Client: The target is a polymerase nucleotidyl transferase domain-containing protein from Acidobacteriota.

Target sequence: MRPEIESKRERIAEICRKYHVRRLAVFGSAVRSDFDPKHSDIDLLLELGSTLETRAEDYFGFTREVEELFGRDVDIVESGAVKNRIVREEIDRTKVLLYAA

Starting nanobody, numbered sequentially along the chain: QVQLVESGGGLVQAGGSLRLSCAASGSVTSILYAGWYRQAPGKQREVVATSDEYGGTWYADSVKGRFTISRDNDKNTVDLQMNNLKPEDTADYYCRASISTVLRPSRQYWGQGTQVTVSS

Predicted complex (target, then binder):
Amino acid sequence: MRPEIESKRERIAEICRKYHVRRLAVFGSAVRSDFDPKHSDIDLLLELGSTLETRAEDYFGFTREVEELFGRDVDIVESGAVKNRIVREEIDRTKVLLYAA
Amino acid sequence: QVQLVESGGGLVQAGGSLRLSCAASGSVTSILYAGWYRQAPGKQREVVATSDEYGGTWYADSVKGRFTISRDNDKNTVDLQMNNLKPEDTADYYCRASISTVLRPSRQYWGQGTQVTVSS
């Protein structure tokens, strides 16, 4: 786990509670030792606990605040939307849990 | 690679209607979340309507009842039907979407925007 991400766990938890997140994990390059905090995107796996009426609002609100927190664009994948088995296996191999409600 | 392109903006009289369209091009597998944002001169960009892949929608209070977001997964488009337009709706309108491809988990993209001007 990258120190930049670990140092923000408490702020991440606050954002997650605000937007009804059930689980959040980081995966991909942000987990690997070759992560460049200036030039690499942060890949997040998001499981929302929102109602169907609030899901999109929570998704984009969460995205905005996390991008503000990290000072860069993030890629957010909702866990239920990963249909490709190869992509799912790569995520499962590399993911590290950041938050669980 | 993936690009979002907005169209349908223009000049319209108050009370009129416009339909904005956002087309996703490239190696698109699916559009997961989509939203329409707007930015009026001198103001912060704001979200006006959103859609998720399960059919859920959300609208800002200022546009509720007048704007309708819709999507066409066969064409990879996300549209905004804007009815009963008011001068306050004048802004640059931007599409934002979370899009997955065969080789990559979803990423978020912005379109370049389309101008809507509502004359009184």
């Amino acid at each position: 786990m990258r120190p930049e991400i670990e140092s923000k766990r408490e702020r991440i938890a606050e954002i997650c509670r605000k937007y009804h997140v059930r689980r959040l994990a980081v995966f991909g390059s942000a987990v690997r030792s070759d992560f460049d905090p200036k030039h690499s995107d942060i890949d997040l796996l998001l499981e929302l606990g929102s109602t169907l009426e609030t899901r999109a609002e929570d998704y984009f609100g969460f995205t905005r605040e996390v991008e503000e927190l990290f000072g860069r664009d993030v890629d957010i994948v909702e866990s239920g939307a990963v249909k490709n088995r190869i992509v799912r296996e790569e995520i499962d191999r590399t993911k590290v849990l950041l938050y669980a409600a | 690679q993936v690009q979002l392109v907005e169209s349908g903006g223009g000049l319209v009289q108050a009370g009129g209607s416009l339909r904005l369209s956002c087309a996703a091009s490239g190696s698109v597998t699916s559009i997961l979340y989509a939203g329409w944002y707007r930015q009026a001169p001198g103001k912060q960009r704001e979200v006006v309507a959103t859609s998720d892949e399960y059919g859920g929608t959300w609208y800002a209070d200022s546009v509720k009842g007048r704007f309708t977001i819709s999507r066409d997964n066969d064409k990879n488009t996300v549209d905004l039907q804007m009815n009963n337009l008011k001068p306050e709706d004048t802004a640059d309108y931007y599409c934002r979407a979370s899009i997955s491809t065969v080789l990559r988990p979803s990423r978020q993209y912005w379109g370049q925007g389309t101008q809507v001007t509502v004359s009184s």

Consultant: All the structures and binding outcomes here are computed, and none comes from a measurement.

Client: What do the binder replacements S106→I and R107→S do in CDR3?

Consultant: They are predicted to leave binding about the same. Neither this design nor the starting one settles into a reliable pose, so there are no contacts to interpret. The starting design remains the reference for comparison.

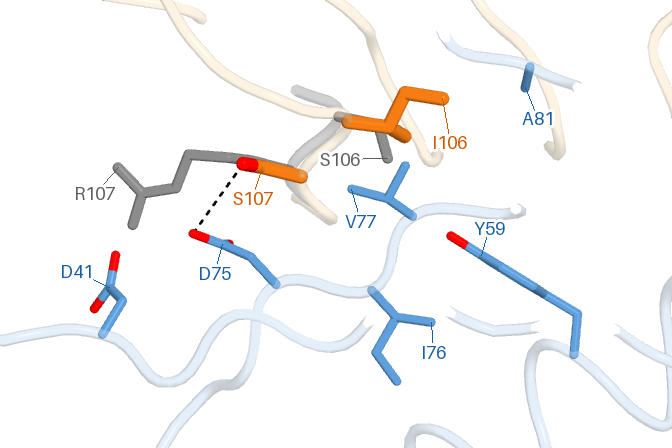
S106→I and R107→S near target D75, I76 and V77, with old side chains in gray, new ones in orange and target residues in blue. Each close-up shows one of several predicted models, with close polar atoms joined by dashes; the text follows the consensus of the predictions, so the two can differ.

Client: What about R107→Y alone?

Consultant: Predicted binding hardly moves. The tyrosine hydrogen-bonds to target R32 and lies against R32, D75 and V77, but those contacts bring no overall advantage, and it is not kept.

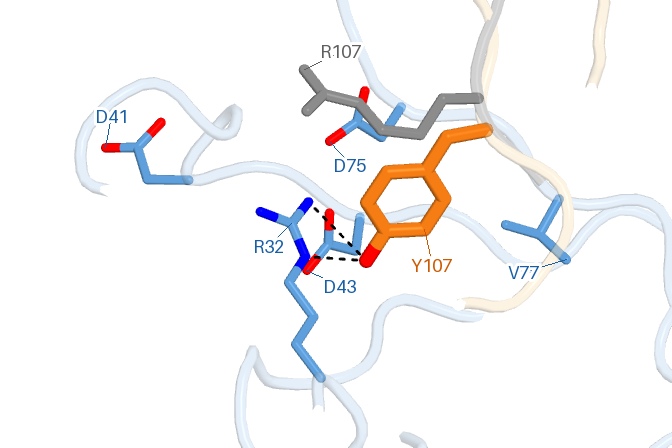
R107→Y with target R32, D75 and V77.

Client: And T29→R in CDR1 with Q108→N in CDR3?

Consultant: This design is also predicted to bind much like the reference. R29 only grazes target K83, while N108 hydrogen-bonds to target Y59 and the backbone of V74. The pair is not carried forward.

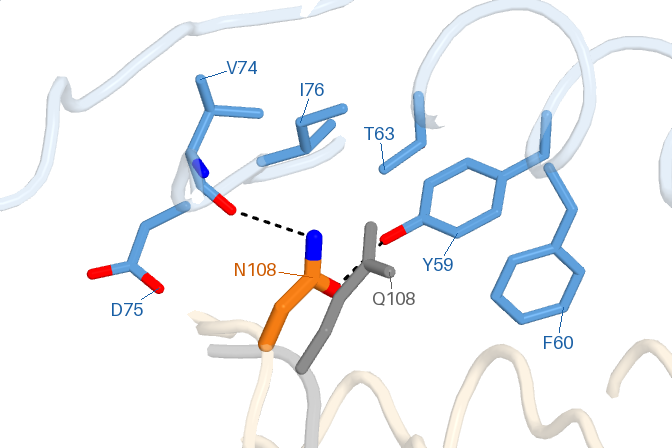
Q108→N with target Y59, V74 and D75.

Client: Suppose Q108→N comes with W58→G in CDR2.

Consultant: That combination is predicted to boost binding and becomes the reference. N108 makes the same hydrogen bonds to target Y59 and V74, and G58 scarcely reaches target E57. Removing the bulky tryptophan may let the binder settle against the target's helical surface, though neither replacement is seen alone here.

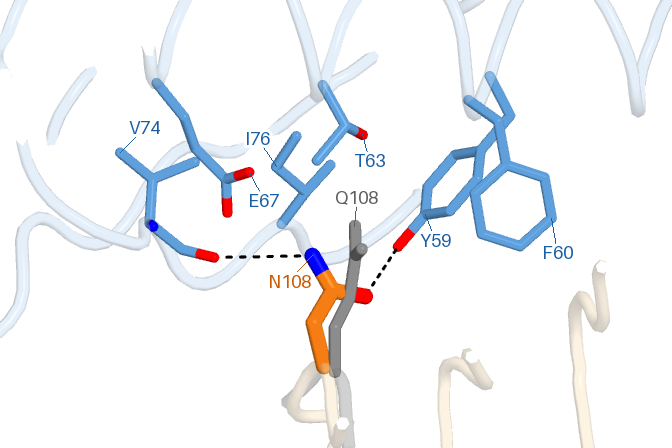
Q108→N with target Y59, T63 and V74.

Client: What happens with T50→S in CDR2?

Consultant: It is predicted to boost binding, so it joins the reference. Serine rests against target A56 and F60, just as threonine does. Nearby, binder V47 gains contact with F60 and binder D52 with A56, while binder R96 loses F60 and S98 loses a hydrogen bond to target Y59. Dropping a methyl group probably allows a closer fit in a tight spot.

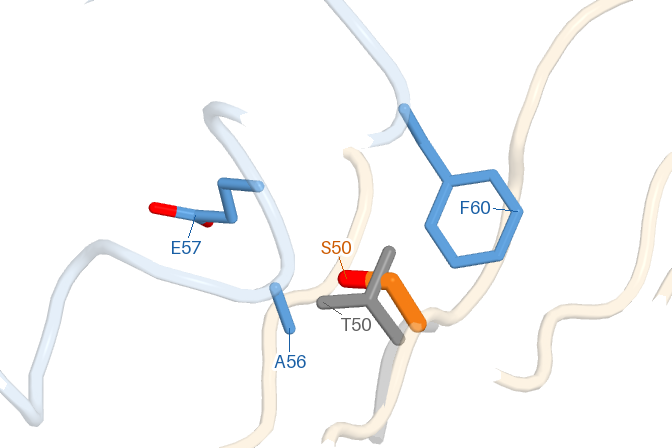
T50→S with target A56, E57 and F60.

Client: And S98→T in CDR3?

Consultant: The added methyl group is predicted to boost binding, and this design is the new reference. Serine only leans on target Y59, whereas threonine both leans on it and hydrogen-bonds to it. Its branched side chain may hold the hydroxyl in a more useful orientation.

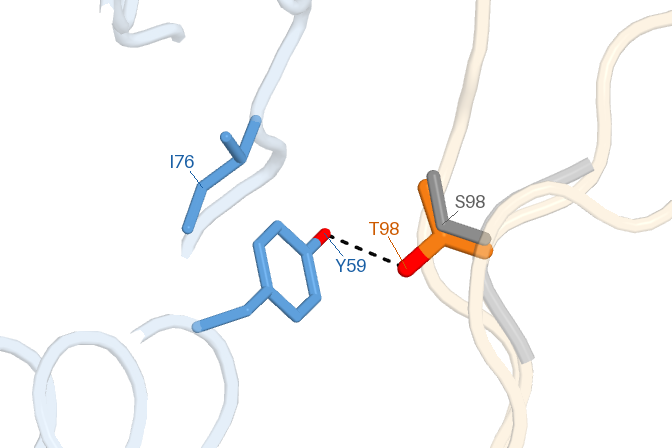
S98→T with target Y59 and I76.

Client: What if G58→W and T98→S restore those original residues?

Consultant: Together they are predicted to diminish binding sharply, so the reference stands. W58 gains packing and a hydrogen bond with target E57, S98 keeps threonine's contacts with Y59, and binder V102 gains a backbone hydrogen bond to target N84. Yet binder V47 and D52 lose their hold on F60 and A56. Those nonpolar contacts may matter more than the additions, though both replacements could share the blame.

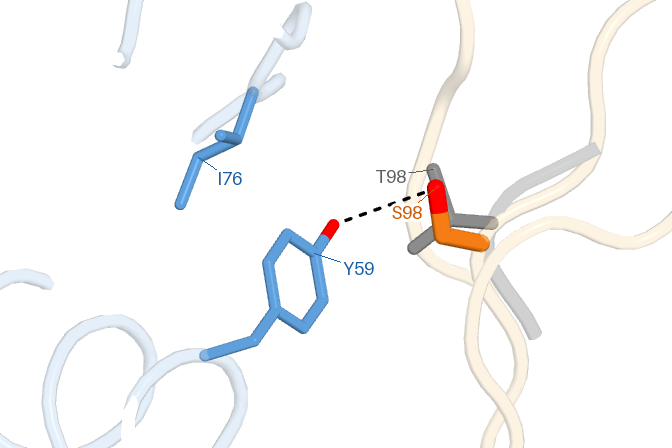
T98→S with target Y59 and I76.

Client: How about S50→T with N108→Q?

Consultant: This pair is predicted to diminish binding greatly and is dropped. T50 keeps target F60 but loses A56. The longer Q108 still hydrogen-bonds to Y59, but gives up the bonds to V74 and D75 on the target's strand. Binder V47 also leaves F60, and W110 loses its hydrogen bond to target D73. Slightly larger side chains seem to disturb both patches.

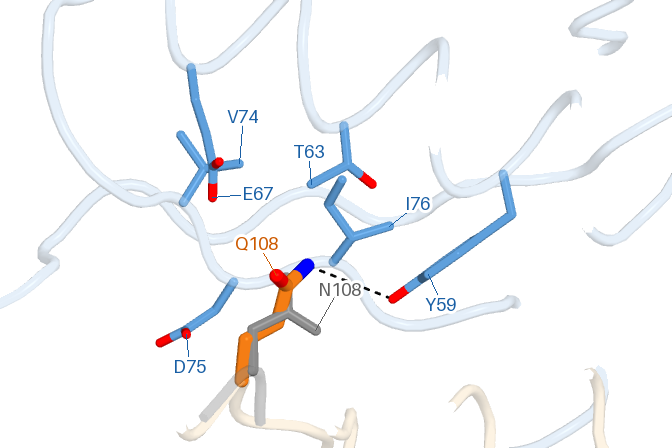
N108→Q with target Y59, V74 and D75.

Client: What does A34→R do in CDR1?

Consultant: It makes no appreciable difference to predicted binding and is not kept. Arginine, like alanine, only brushes target F60. Binder Q44 and V47 pick up target E68 and R64, and binder E53 is no longer close to the like-charged target E78, but without net benefit.

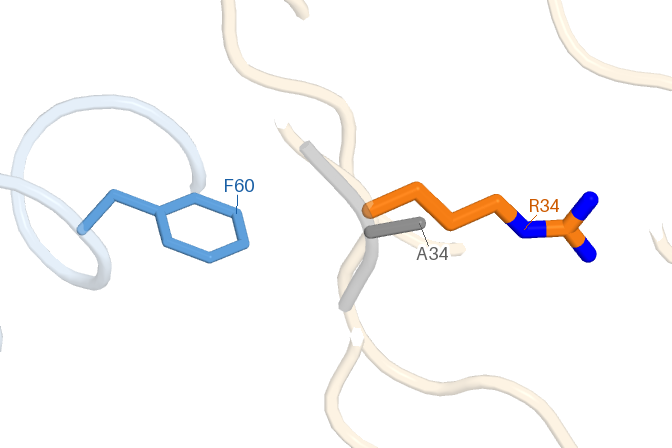
A34→R with target F60.

Client: And the binder replacements Y54→R and Y59→V in CDR2?

Consultant: They are predicted to boost binding, and both enter the reference. R54 packs against target R55, which tyrosine hardly reaches. Both are positive, but arginines can stack their flat ends, and neighboring acidic residues may offset the repulsion. V59 is as marginal to target E57 as its predecessor. Elsewhere, binder Y33 gains target A56, Q44 gains E68 and V47 gains R64. The credit cannot be divided between the replacements.

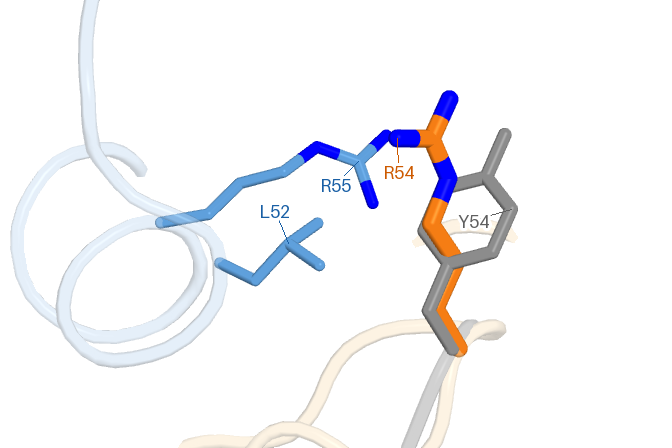
Y54→R with target L52 and R55.

Client: What about Y33→E in CDR1?

Consultant: That is predicted to diminish binding severely, and Y33 stays. The tyrosine hydrogen-bonds to target R55 and E78 and nestles among R55, A56, Y59, F60 and E78. With glutamate, no dependable pose emerges. It probably cannot fill the space of the ring, and it would bring a negative charge close to E78.

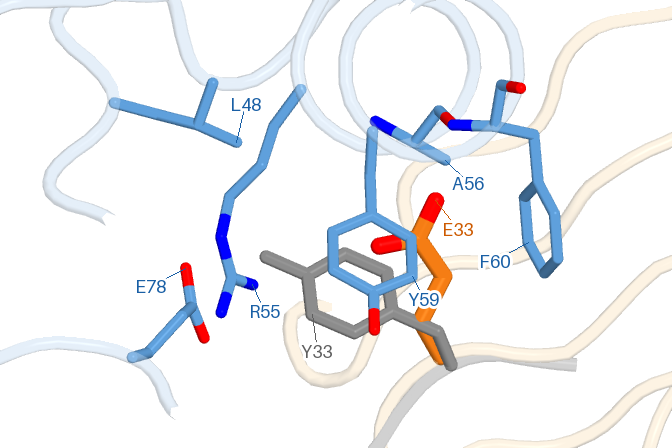
Y33→E laid onto the reference pose, with target R55, A56, Y59, F60 and E78.

Client: What comes of S51→W with G56→Y in CDR2?

Consultant: They are predicted to diminish binding substantially and are discarded. W51 has no more contact with target A56 and F60 than serine's faint touch. Y56 reaches target L52 and E53, where glycine merely skims L52 and A56. However, binder D52 and E53 lose their salt bridges to target R55, and R54 no longer packs on it. The added bulk may reshape the loop.

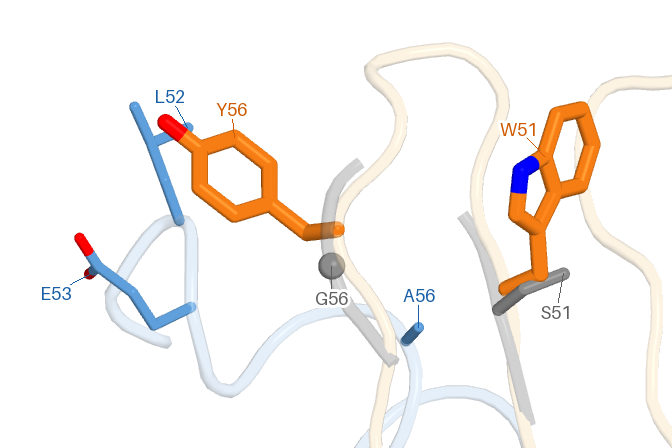
S51→W and G56→Y with target L52, E53 and A56.

Client: And Y33→L together with D52→Y in the binder?

Consultant: This design is predicted to diminish binding steeply, so the reference is unchanged. Its pose is too uncertain to read. Leucine lacks the ring and hydroxyl of Y33, while tyrosine lacks the charge with which D52 pairs with target R55. Either loss could be responsible.

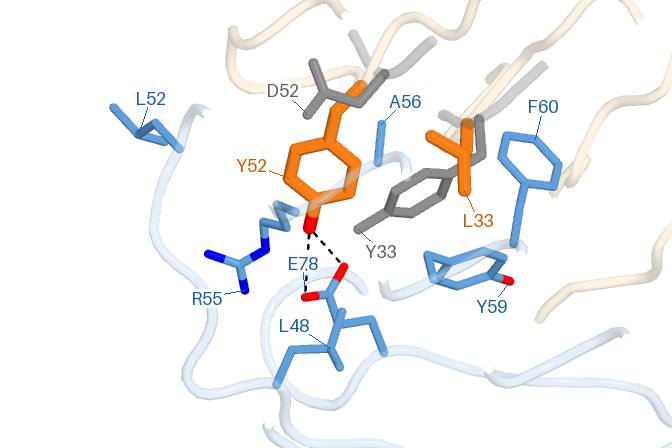
Y33→L and D52→Y with target R55, A56, Y59, F60 and E78.

Client: How do A34→I in CDR1 and R96→N at the base of CDR3 fare?

Consultant: They are predicted to diminish binding heavily and are not kept. Again no trustworthy pose forms. A34 has little contact with the target, but R96 makes a salt bridge to target E67, which a short, neutral asparagine cannot replace. That is a plausible cause, although branched isoleucine might also disturb the binder's own packing.

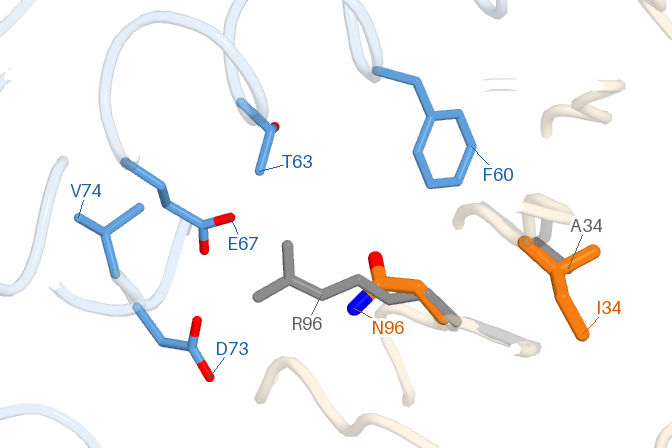
A34→I and R96→N laid onto the reference pose, with target F60, T63 and E67.

Client: What about R104→W with N108→M in CDR3?

Consultant: Predicted binding holds roughly level, and the reference stays. R104 has no consistent partner, whereas tryptophan lies against target V31, R32 and V87. M108 trades asparagine's side-chain hydrogen bonds for packing on target Y59, T63 and I76, keeping the backbone bond to D75. Binder R107 loses its packing on D75. The new nonpolar contacts may just balance the losses.

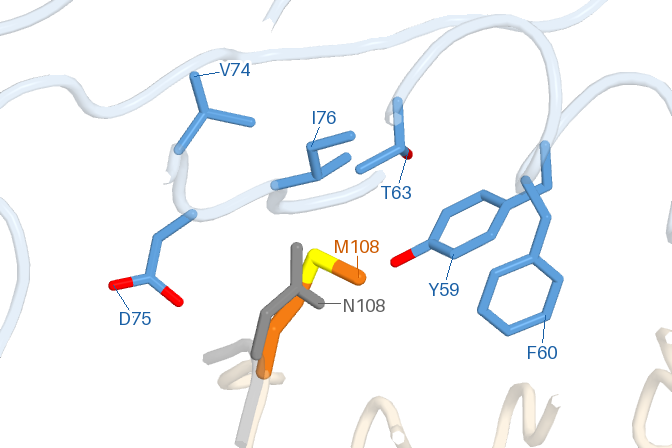
N108→M with target Y59, T63, D75 and I76.

Client: And S50→T with N108→R?

Consultant: These are predicted to diminish binding markedly and are set aside. R108 packs on target Y59 and T63, forms a salt bridge with E67 and still bonds to the V74 backbone, but loses the hydrogen bonds to Y59 and D75. T50 retains A56 while losing E57 and F60. The pose shifts: binder S106 gains target V77, but Y37 and V47 leave F60, and Q44 leaves E68. Uncovering F60 may be the main cost, though neither replacement is isolated.

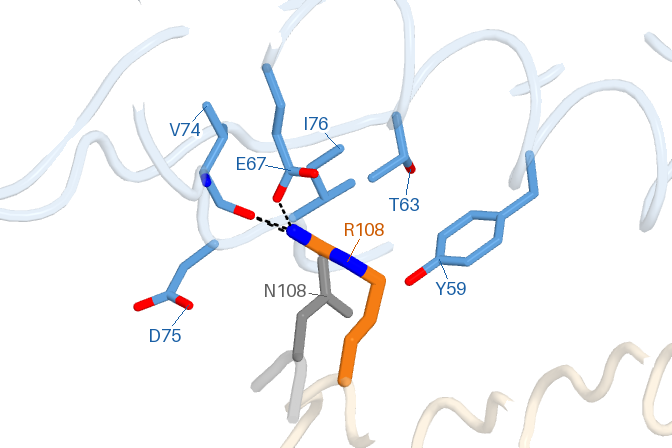
N108→R with target Y59, T63, E67 and V74.

Client: What does T29→I do in CDR1?

Consultant: It is predicted to diminish binding and is not adopted. Neither residue makes lasting contact with the target, and binder P105 and R107 actually gain target V82 and D41. The contacts do not explain this result.

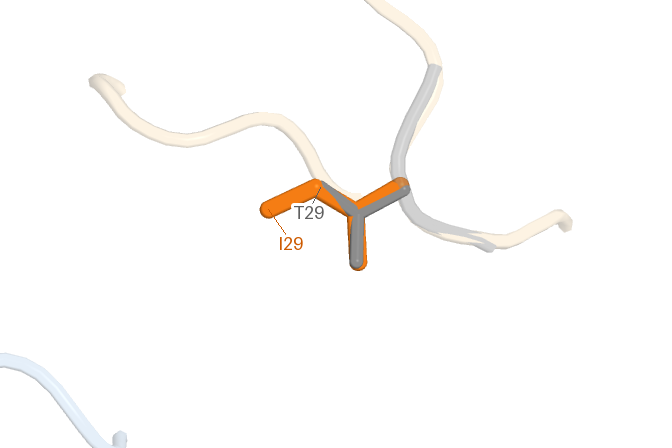
T29→I, with no target residue close enough to be drawn.

Client: Which design is best overall?

Consultant: The one carrying T50→S, Y54→R, W58→G, Y59→V, S98→T and Q108→N. It is predicted to boost binding greatly over the start, and its modelled interface is well defined.

Final sequence: QVQLVESGGGLVQAGGSLRLSCAASGSVTSILYAGWYRQAPGKQREVVASSDERGGTGVADSVKGRFTISRDNDKNTVDLQMNNLKPEDTADYYCRATISTVLRPSRNYWGQGTQVTVSS

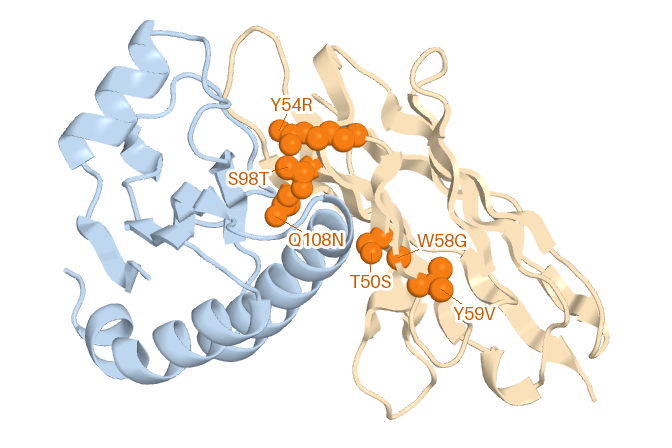
The whole final complex, with the target in pale blue, the binder in pale orange and side chains differing from the start as orange spheres.

Client: So what does this target want from a binder?

Consultant: The predictions favor close coverage of its helical residues A56, Y59 and F60. Binder Y33 is central, with a ring to pack there and a hydroxyl for target R55 and E78. Framework Y37 and V47 help cover F60, alongside a small serine at position 50, and threonine at 98 suits target Y59. Around this patch, the favored design has acidic D52 and E53 paired with target R55, R54 resting against it, and basic R96 paired with target E67.

Along the target's strand, the predictions favor hydrogen bonds from binder S106 to I76, N108 to V74 and D75, and W110 to D73. Methionine at 108 appears tolerable, at least alongside W104. They argue against losing Y33, against combinations that remove the salt bridges, and against added bulk at binder positions 50, 51, 56 and 58, although most of that evidence comes from paired replacements. New contacts at the rim appear to be a poor trade when the hold on target R55, A56 or F60 loosens.